# Mutating a nanobody against the ADF-H domain of mouse twinfilin-2

Target, the twinfilin-2 ADF-H domain: QTGIHATEELKEFFAKARAGSIRLIKVIIEDEQLVLGASQEPVGRWDQDYDRAVLPLLDAQEPCYLLFRLDSQNAQGFEWLFLAWSPDNSPVRLKMLYAATRATVKKEFGGGHIKDELFGTVKDDLSLAGYQKHLS

Starting nanobody, numbered sequentially along the chain: QVQLVESGGGLVQAGGSLRLSCAASGFTISNYVTGWYRQAPGKQRELVAAILKVGGAIYADFVEGRFTISRGNAKNTVYLQMNSLSVEDTAVYYCATDRSRNLNGEPDYWGQGTQVTVSS

Computed backbone of the complex, before any changes:
């Protein structure tokens, strides 16, 4: 446990996003806090939105977390994918920090909303094609 | 003057324990991220553990629960308790600090290092 938690602003954004207005949330760590890095609204169906929402937000040298909203629902509402991005060219300490904080992001967002998790070190790992491979 | 001074190294038999200390002067160590690094002969320096400003810790995978990083704010000191040592842990151990907000840079300040030698 790193002791890193979501800011109140991020928690409020999570609540808004779970209601359905948001397709993608990028979460990053700044100054030992989980903060909103970017967001995107839905344009089409989840699979039409996926690559154009996810791939541009995967920085070549910085890890991040992404929460991507599917169009399906379970008893708790919309289902989400949790994507952990950890490119090989990231500083080692940063990769370790993100690895150690990963569980907190899921807990803060709400694990019951998360359908699947993916981990990627190259963009193709987290592309739509990459997710489809994960499912097979 | 800003200084970090490591101590507590030495020769220990495999399975043994050592406690390293990193005493800071010239600044308040709890305001920064502090890490322990090690370098064995012929190898690159690698992070062992870091303690965050908030007090949480991160550890390299090779630590495998054997080491604990901690901070004593009254003594302005960061510690590394090393248990169950093996010969693979033989290295010079350094402490280092930086003002890095996101751990995306190299530490600014380094100590001189303390030798840890684990005999079989």
């Amino acid at each position: 446990q790193t002791g890193i938690h979501a800011t109140e602003e991020l928690k409020e954004f999570f609540a808004k996003a779970r209601a359905g207005s948001i397709r993608l949330i990028k979460v990053i760590i700044e100054d030992e806090q989980l903060v909103l890095g970017a967001s995107q609204e839905p344009v089409g169906r989840w699979d039409q939105d996926y690559d154009r929402a996810v791939l541009p937000l995967l920085d070549a040298q910085e890890p991040c977390y992404l929460l991507f909203r599917l169009d399906s629902q379970n008893a708790q509402g919309f289902e989400w994918l949790f994507l952990a991005w950890s490119p090989d060219n990231s500083p080692v300490r940063l990769k370790m920090l993100y690895a150690a904080t990963r569980a907190t992001v899921k807990k803060e967002f709400g694990g019951g909303h998360i359908k699947d998790e993916l981990f990627g070190t190259v963009k193709d790992d987290l592309s739509l094609a990459g997710y489809q491979k994960h499912l097979s | 003057q800003v200084q970090l001074v490591e101590s507590g190294g030495g020769l220990v038999q495999a399975g043994g324990s050592l406690r390293l200390s990193c005493a800071a002067s010239g600044f308040t160590i709890s305001n920064y991220v502090t890490g322990w690094y090690r370098q064995a002969p012929g190898k690159q320096r690698e992070l062992v553990a870091a303690i965050l400003k908030v007090g949480g810790a991160i550890y390299a995978d090779f630590v495998e629960g054997r080491f604990t990083i901690s901070r004593g704010n009254a003594k302005n000191t960061v510690y590394l308790q090393m248990n169950s040592l093996s010969v693979e842990d033989t290295a010079v151990y350094y402490c280092a600090t930086d003002r890095s907000r996101n751990l995306n840079g190299e530490p600014d300040y380094w100590g001189q290092g303390t030798q840890v030698t684990v005999s079989s």

All structures and binding outcomes here come from computation, not experiment.

## Step 1: L52K+G56H+Y59I

L52K+G56H+Y59I is predicted to leave the binder holding the target far less tightly. All three mutations lie in CDR2. Originally, L52 rests against target T2, I4, E32 and L97, while binder G56 and Y59 only graze the surface. The mutant cannot be placed on the target reliably, so its contacts are unknown. Putting a charge into the partly nonpolar site of L52 is a plausible cause, but the mutations are not separated here. The starting design remains the running best.

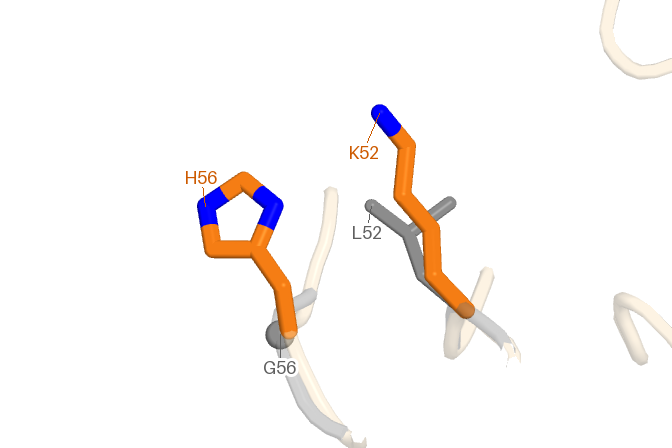
L52K and G56H with the old binder overlaid on the new pose, old side chains in gray and new in orange; target residues, blue in other close-ups, are too distant to draw. Only one of the repeated predictions is pictured each time, with dashes for its possible hydrogen bonds; some don't hold up in repeat predictions, and the text doesn't count them.

## Step 2: I58Y

With I58Y, the binder is expected to bind less avidly. In CDR2, I58 lies against the target's helical M96 and L97. Tyrosine keeps these partners and also reaches target T2 and A100. Elsewhere a backbone hydrogen bond forms, but binder V54, R101 and L103 lose their packing against target E32, D31 and R93, respectively. The larger ring may be accommodated at the expense of the surrounding fit. I58 stays.

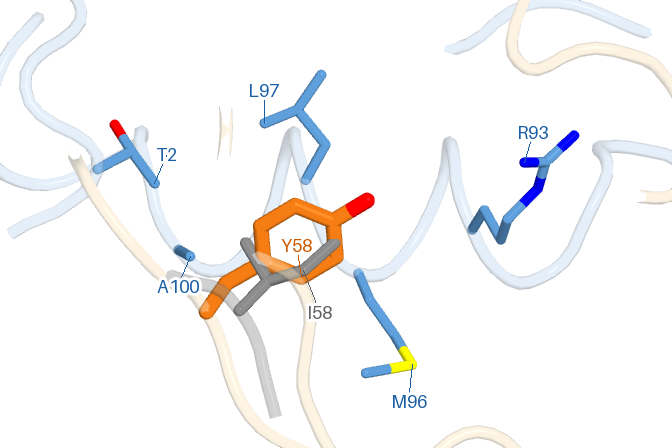
I58Y with target T2, R93, M96, L97 and A100.

## Step 3: R101H

The mutation is R101H, and the predicted hold on the target is neither tighter nor looser. In CDR3, R101 leans on target D31, which histidine only brushes. Meanwhile, binder A57 gains a main-chain hydrogen bond with target Q1. Either these changes offset each other or the arginine contributes little in this design. R101 is retained.

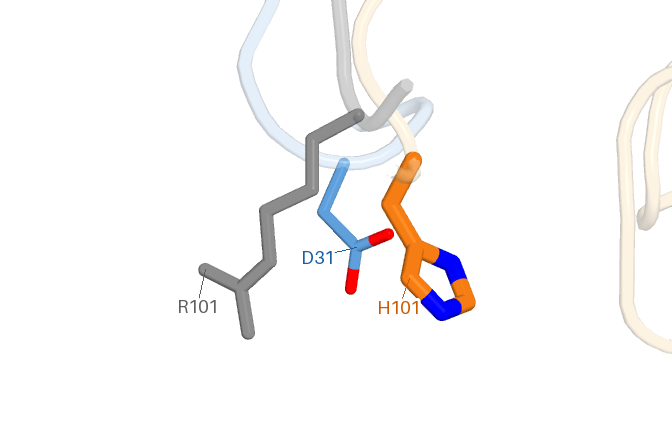
R101H beside target D31.

## Step 4: V54S

V54S probably leaves the binder attached about as tightly, according to the prediction. V54, in CDR2, touches target G3 and E32 and hydrogen-bonds to E32 through its backbone. Serine preserves that bond and trades the packing for a side-chain hydrogen bond to E32. A small polar residue thus seems as acceptable here as a small nonpolar one. The running best keeps V54.

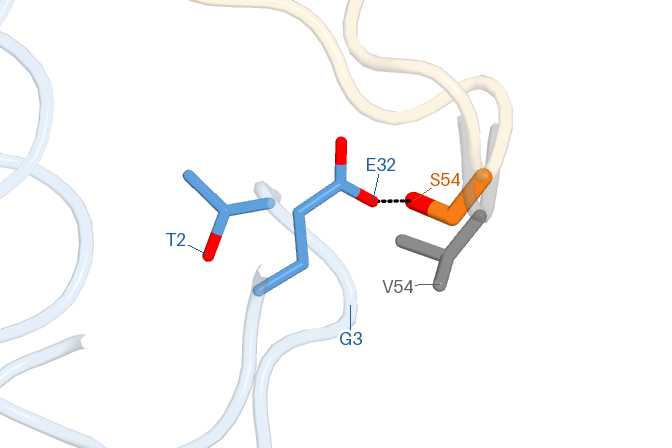
V54S with target T2, G3 and E32.

## Step 5: A57S+I58M+P107Y

With A57S+I58M+P107Y, the binder may well bind less avidly, although this prediction is uncertain. In CDR2, S57 makes a main-chain hydrogen bond with target Q1, which alanine only skims, and M58 adds target R93 to the M96 and L97 contacts of isoleucine. In CDR3, Y107 lies against target R93, as proline does. These contacts do not explain a loss, and no single mutation can be blamed. None is carried forward.

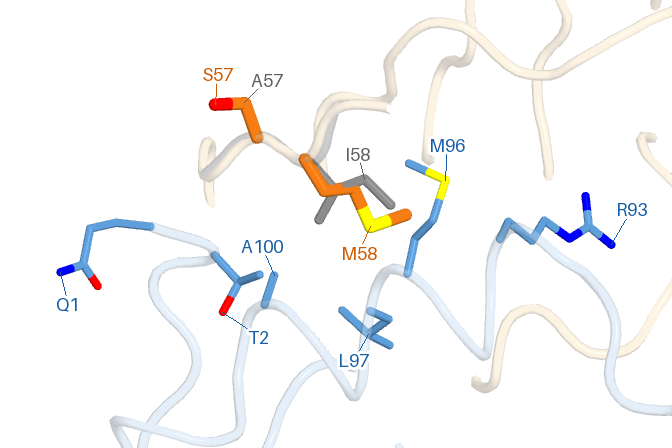
I58M and A57S with target Q1, T2, R93, M96, L97 and A100.

## Step 6: N102R

The mutation is N102R, and the predicted hold is tighter. In CDR3, N102 makes only glancing contact with target I29, E30, D31 and L94. Arginine forms salt bridges with target E30 and E62. Its long, positively charged side chain appears well suited to reaching acidic groups that the short, neutral asparagine leaves unpaired. N102R enters the running best.

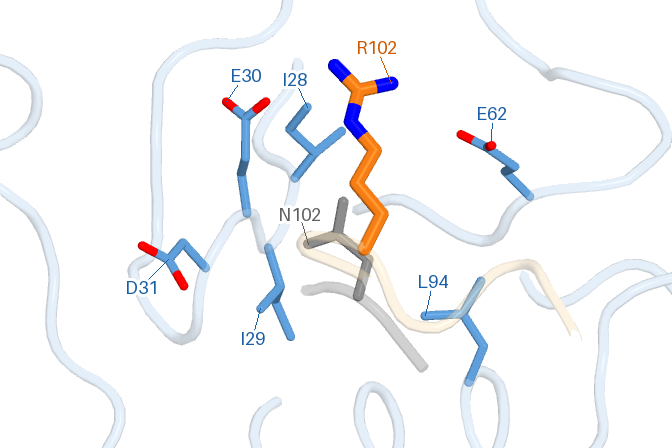
N102R with target I28, I29, E30, D31, E62 and L94.

## Step 7: V33H

V33H is predicted to leave the binder bound far less tightly. V33, in CDR1, scarcely reaches target E32, whereas histidine presses against it and forms a hydrogen bond. However, binder L52 and V54 lose their packing against E32, and binder I58 loses contact with target L97. The new interaction seems to come at the cost of the CDR2 fit. The mutation is dropped.

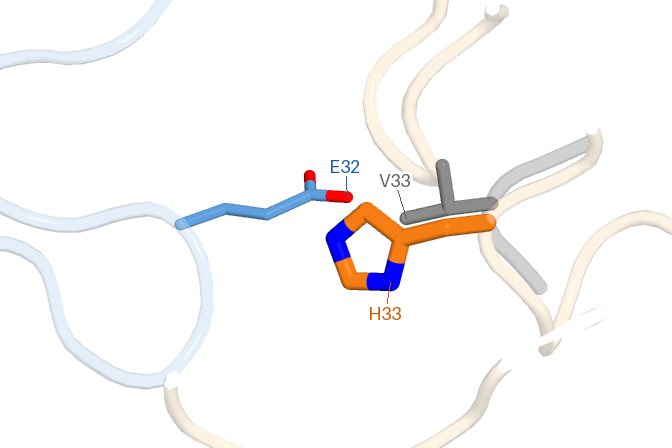
V33H beside target E32.

## Step 8: N31D+V33Y+I58Y

With N31D+V33Y+I58Y, the binder is expected to bind more avidly. In CDR1, position 31 has no lasting target contact before or after, while Y33 exchanges valine's faint touch on target E32 for packing against R93. Y58 keeps target M96 and L97, adds T2 and A100, and hydrogen-bonds to the R93 backbone. The backbone of binder L103 also gains a hydrogen bond to R93.

Aromatic rings often pair well with arginine, so closer enclosure of target R93 may explain the gain. No mutation can take sole credit, and I58Y alone is unfavorable in the earlier background of step 2. All three join N102R in the running best.

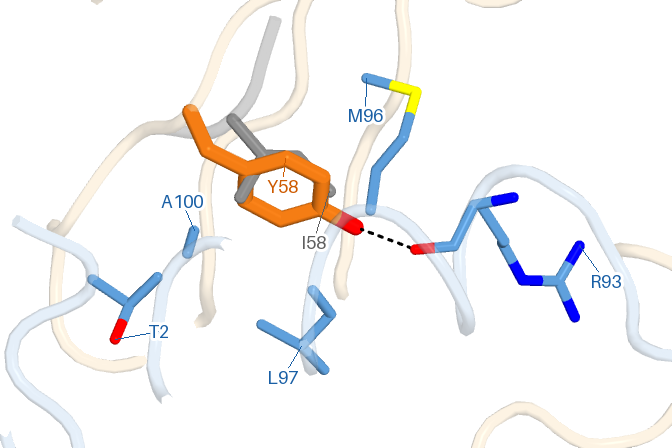
I58Y with target T2, R93, M96, L97 and A100.

## Step 9: R101K

The mutation is R101K, and the computed hold is essentially unchanged. In the running best, R101 now nestles against target E30 and D31 and forms salt bridges with both. Lysine retains the packing and a main-chain hydrogen bond with D31 but loses the bridges. Binder K53 picks up a salt bridge to D31, which may compensate. R101 stays.

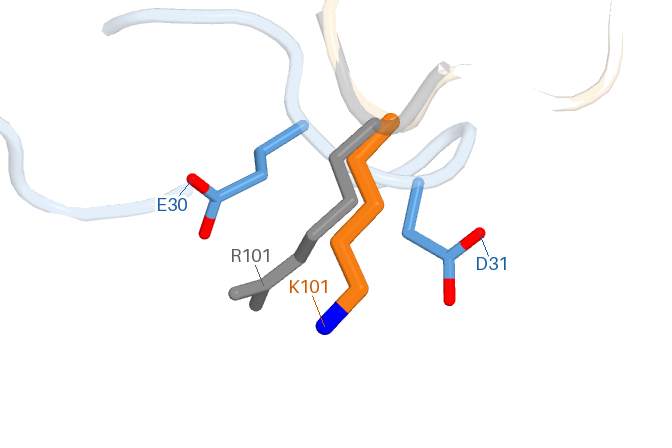
R101K with target E30 and D31.

## Step 10: K53R

By prediction, K53R leaves the binder gripping the target about as tightly. In CDR2, K53 lies along target E32 and hydrogen-bonds to it through the backbone. Arginine keeps these interactions, adding a salt bridge to E32 and a hydrogen bond to the target's D31 backbone. Polar groups must shed water to pair, which may cancel the benefit. K53 is retained.

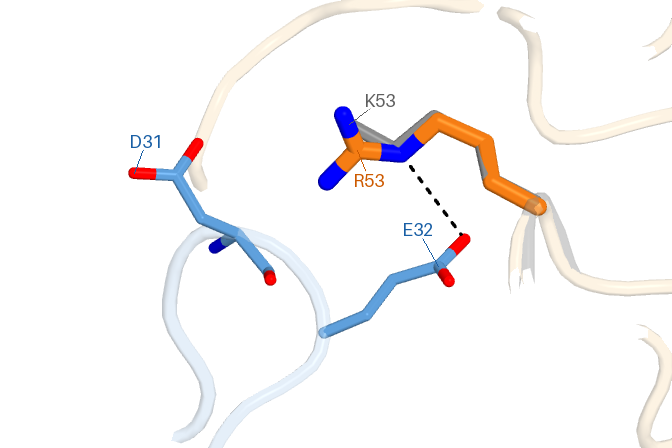
K53R with target D31 and E32.

## Step 11: R102V

With R102V, the modelled binder binds far less avidly. Valine still touches target E30 but cannot make arginine's salt bridge to E62. Its CDR3 neighbors suffer too: R101 loses its packing and salt bridge with target D31, and L103 loses its hydrogen bond to target R93. Binder K53 does gain a bridge to D31. The combined losses suggest that the beta-branched valine unsettles the loop as well as removing a charge. R102 stays.

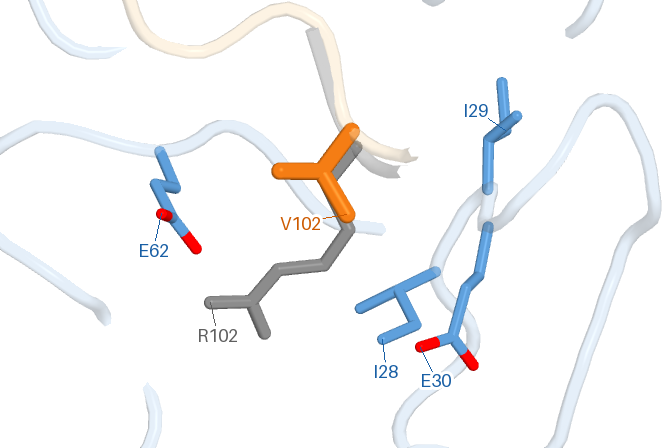
R102V with target I28, I29, E30 and E62.

## Step 12: Y58L

The mutation is Y58L, and the predicted hold is slightly tighter. Leucine gives up tyrosine's contacts with target T2 and A100 and its hydrogen bond to the R93 backbone, keeping only M96 and L97. The contacts alone do not explain the gain, though a compact aliphatic side chain may sit more comfortably on this nonpolar patch of helix. L58 enters the running best.

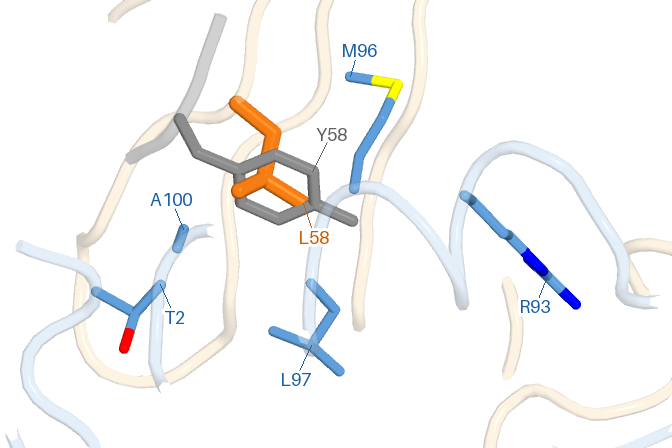
Y58L with target T2, R93, M96, L97 and A100.

## Step 13: R102N

R102N is expected to leave the binder holding on slightly less tightly. Restoring asparagine removes the packing against target E30 and the salt bridge to E62, leaving no persistent contact at this position. Some packing elsewhere also disappears, while binder K53 gains a bridge to target D31. The penalty is much milder than valine's, so lost charge is unlikely to explain all of step 11. Asparagine may suit the loop's shape better than valine does. R102 is kept.

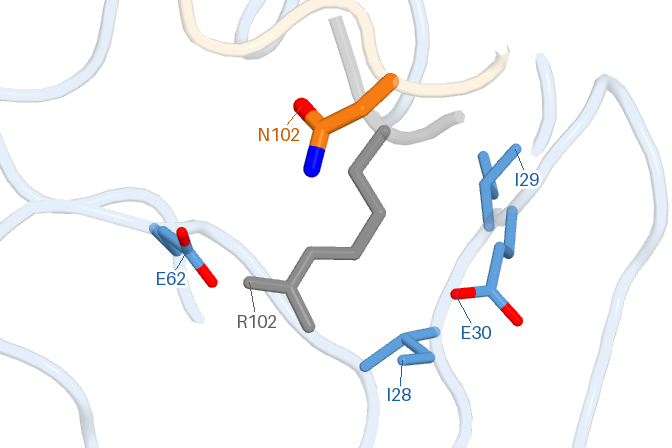
R102N with target I28, I29, E30 and E62.

## Step 14: L52G

With L52G, the binder is predicted to bind far less avidly. L52 spans target T2, I4, E32 and L97, whereas glycine, lacking a side chain, merely grazes E32. Binder Y33 also loses contact with target R93, and binder V54 loses both its contact with target G3 and its backbone hydrogen bond to E32. Leucine appears to act as an anchor that positions its neighbors. L52 stays.

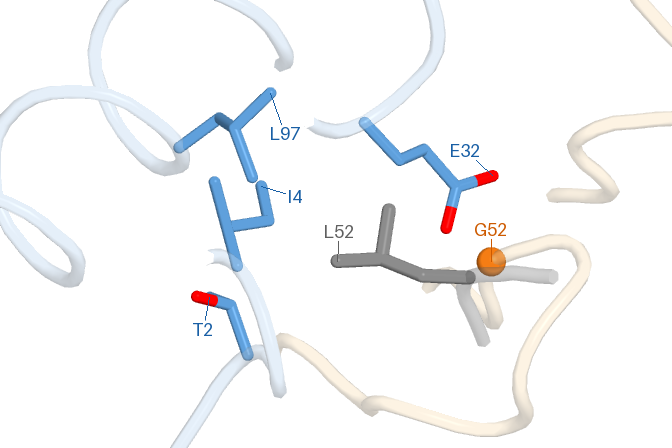
L52G with target T2, I4, E32 and L97.

## Step 15: Y33Q

The mutation is Y33Q, and the modelled hold is about the same. Glutamine replaces tyrosine's packing against target R93 with a hydrogen bond to it. Binder R101 loses its salt bridges to target E30 and D31, while binder K53 gains one to D31. An aromatic ring therefore seems dispensable here: tyrosine and glutamine both engage R93, whereas the unfavorable histidine engages target E32. Y33 is retained.

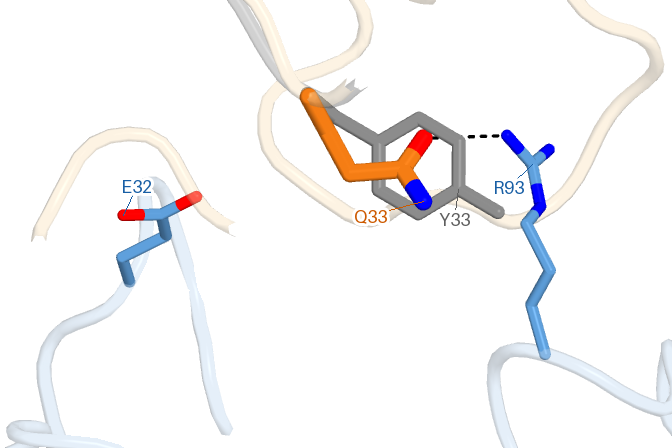
Y33Q with target E32 and R93.

## The resulting design: N31D+V33Y+I58L+N102R

The overall best design carries N31D+V33Y+I58L+N102R. It is predicted to bind far better than the starting nanobody, and its interface is modelled with confidence.

Final sequence: QVQLVESGGGLVQAGGSLRLSCAASGFTISDYYTGWYRQAPGKQRELVAAILKVGGALYADFVEGRFTISRGNAKNTVYLQMNSLSVEDTAVYYCATDRSRRLNGEPDYWGQGTQVTVSS

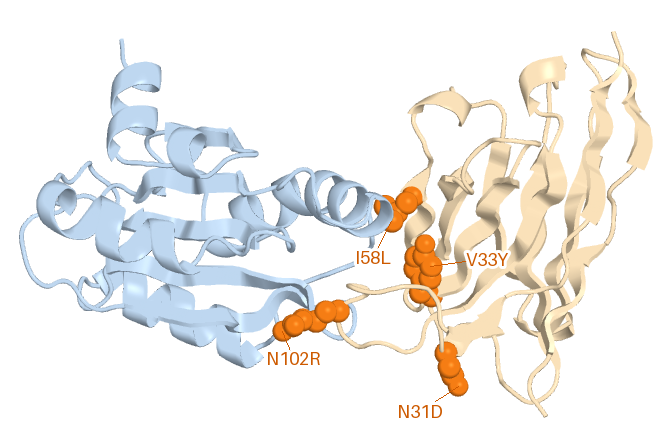
The whole final complex, with the target in pale blue, the binder in pale orange and the side chains that differ from the start as orange spheres.

## What this target wants from a binder

The predictions favor nonpolar CDR2 side chains against the target's helix and N-terminal residues. Leucine at binder position 52 appears central, and leucine at 58 covers target M96 and L97 with a slight edge over tyrosine.

At the target's acidic E30, D31, E32 and E62, they favor positive charge, most clearly arginine at binder position 102. Other binder positions facing this region are more permissive: 53 accepts lysine or arginine, 54 valine or serine, and 101 arginine, lysine or, in the starting design, histidine.

Target R93 is surrounded by binder Y33, L47, D98, L103, G105 and P107, with D98 supplying a salt bridge. Tyrosine and glutamine serve about equally at 33, while the other positions in this group are not tested individually.

The predictions argue against removing the side chain at binder position 52, placing histidine at 33 or placing valine at 102. More generally, they disfavor a new local contact that costs the established packing around it.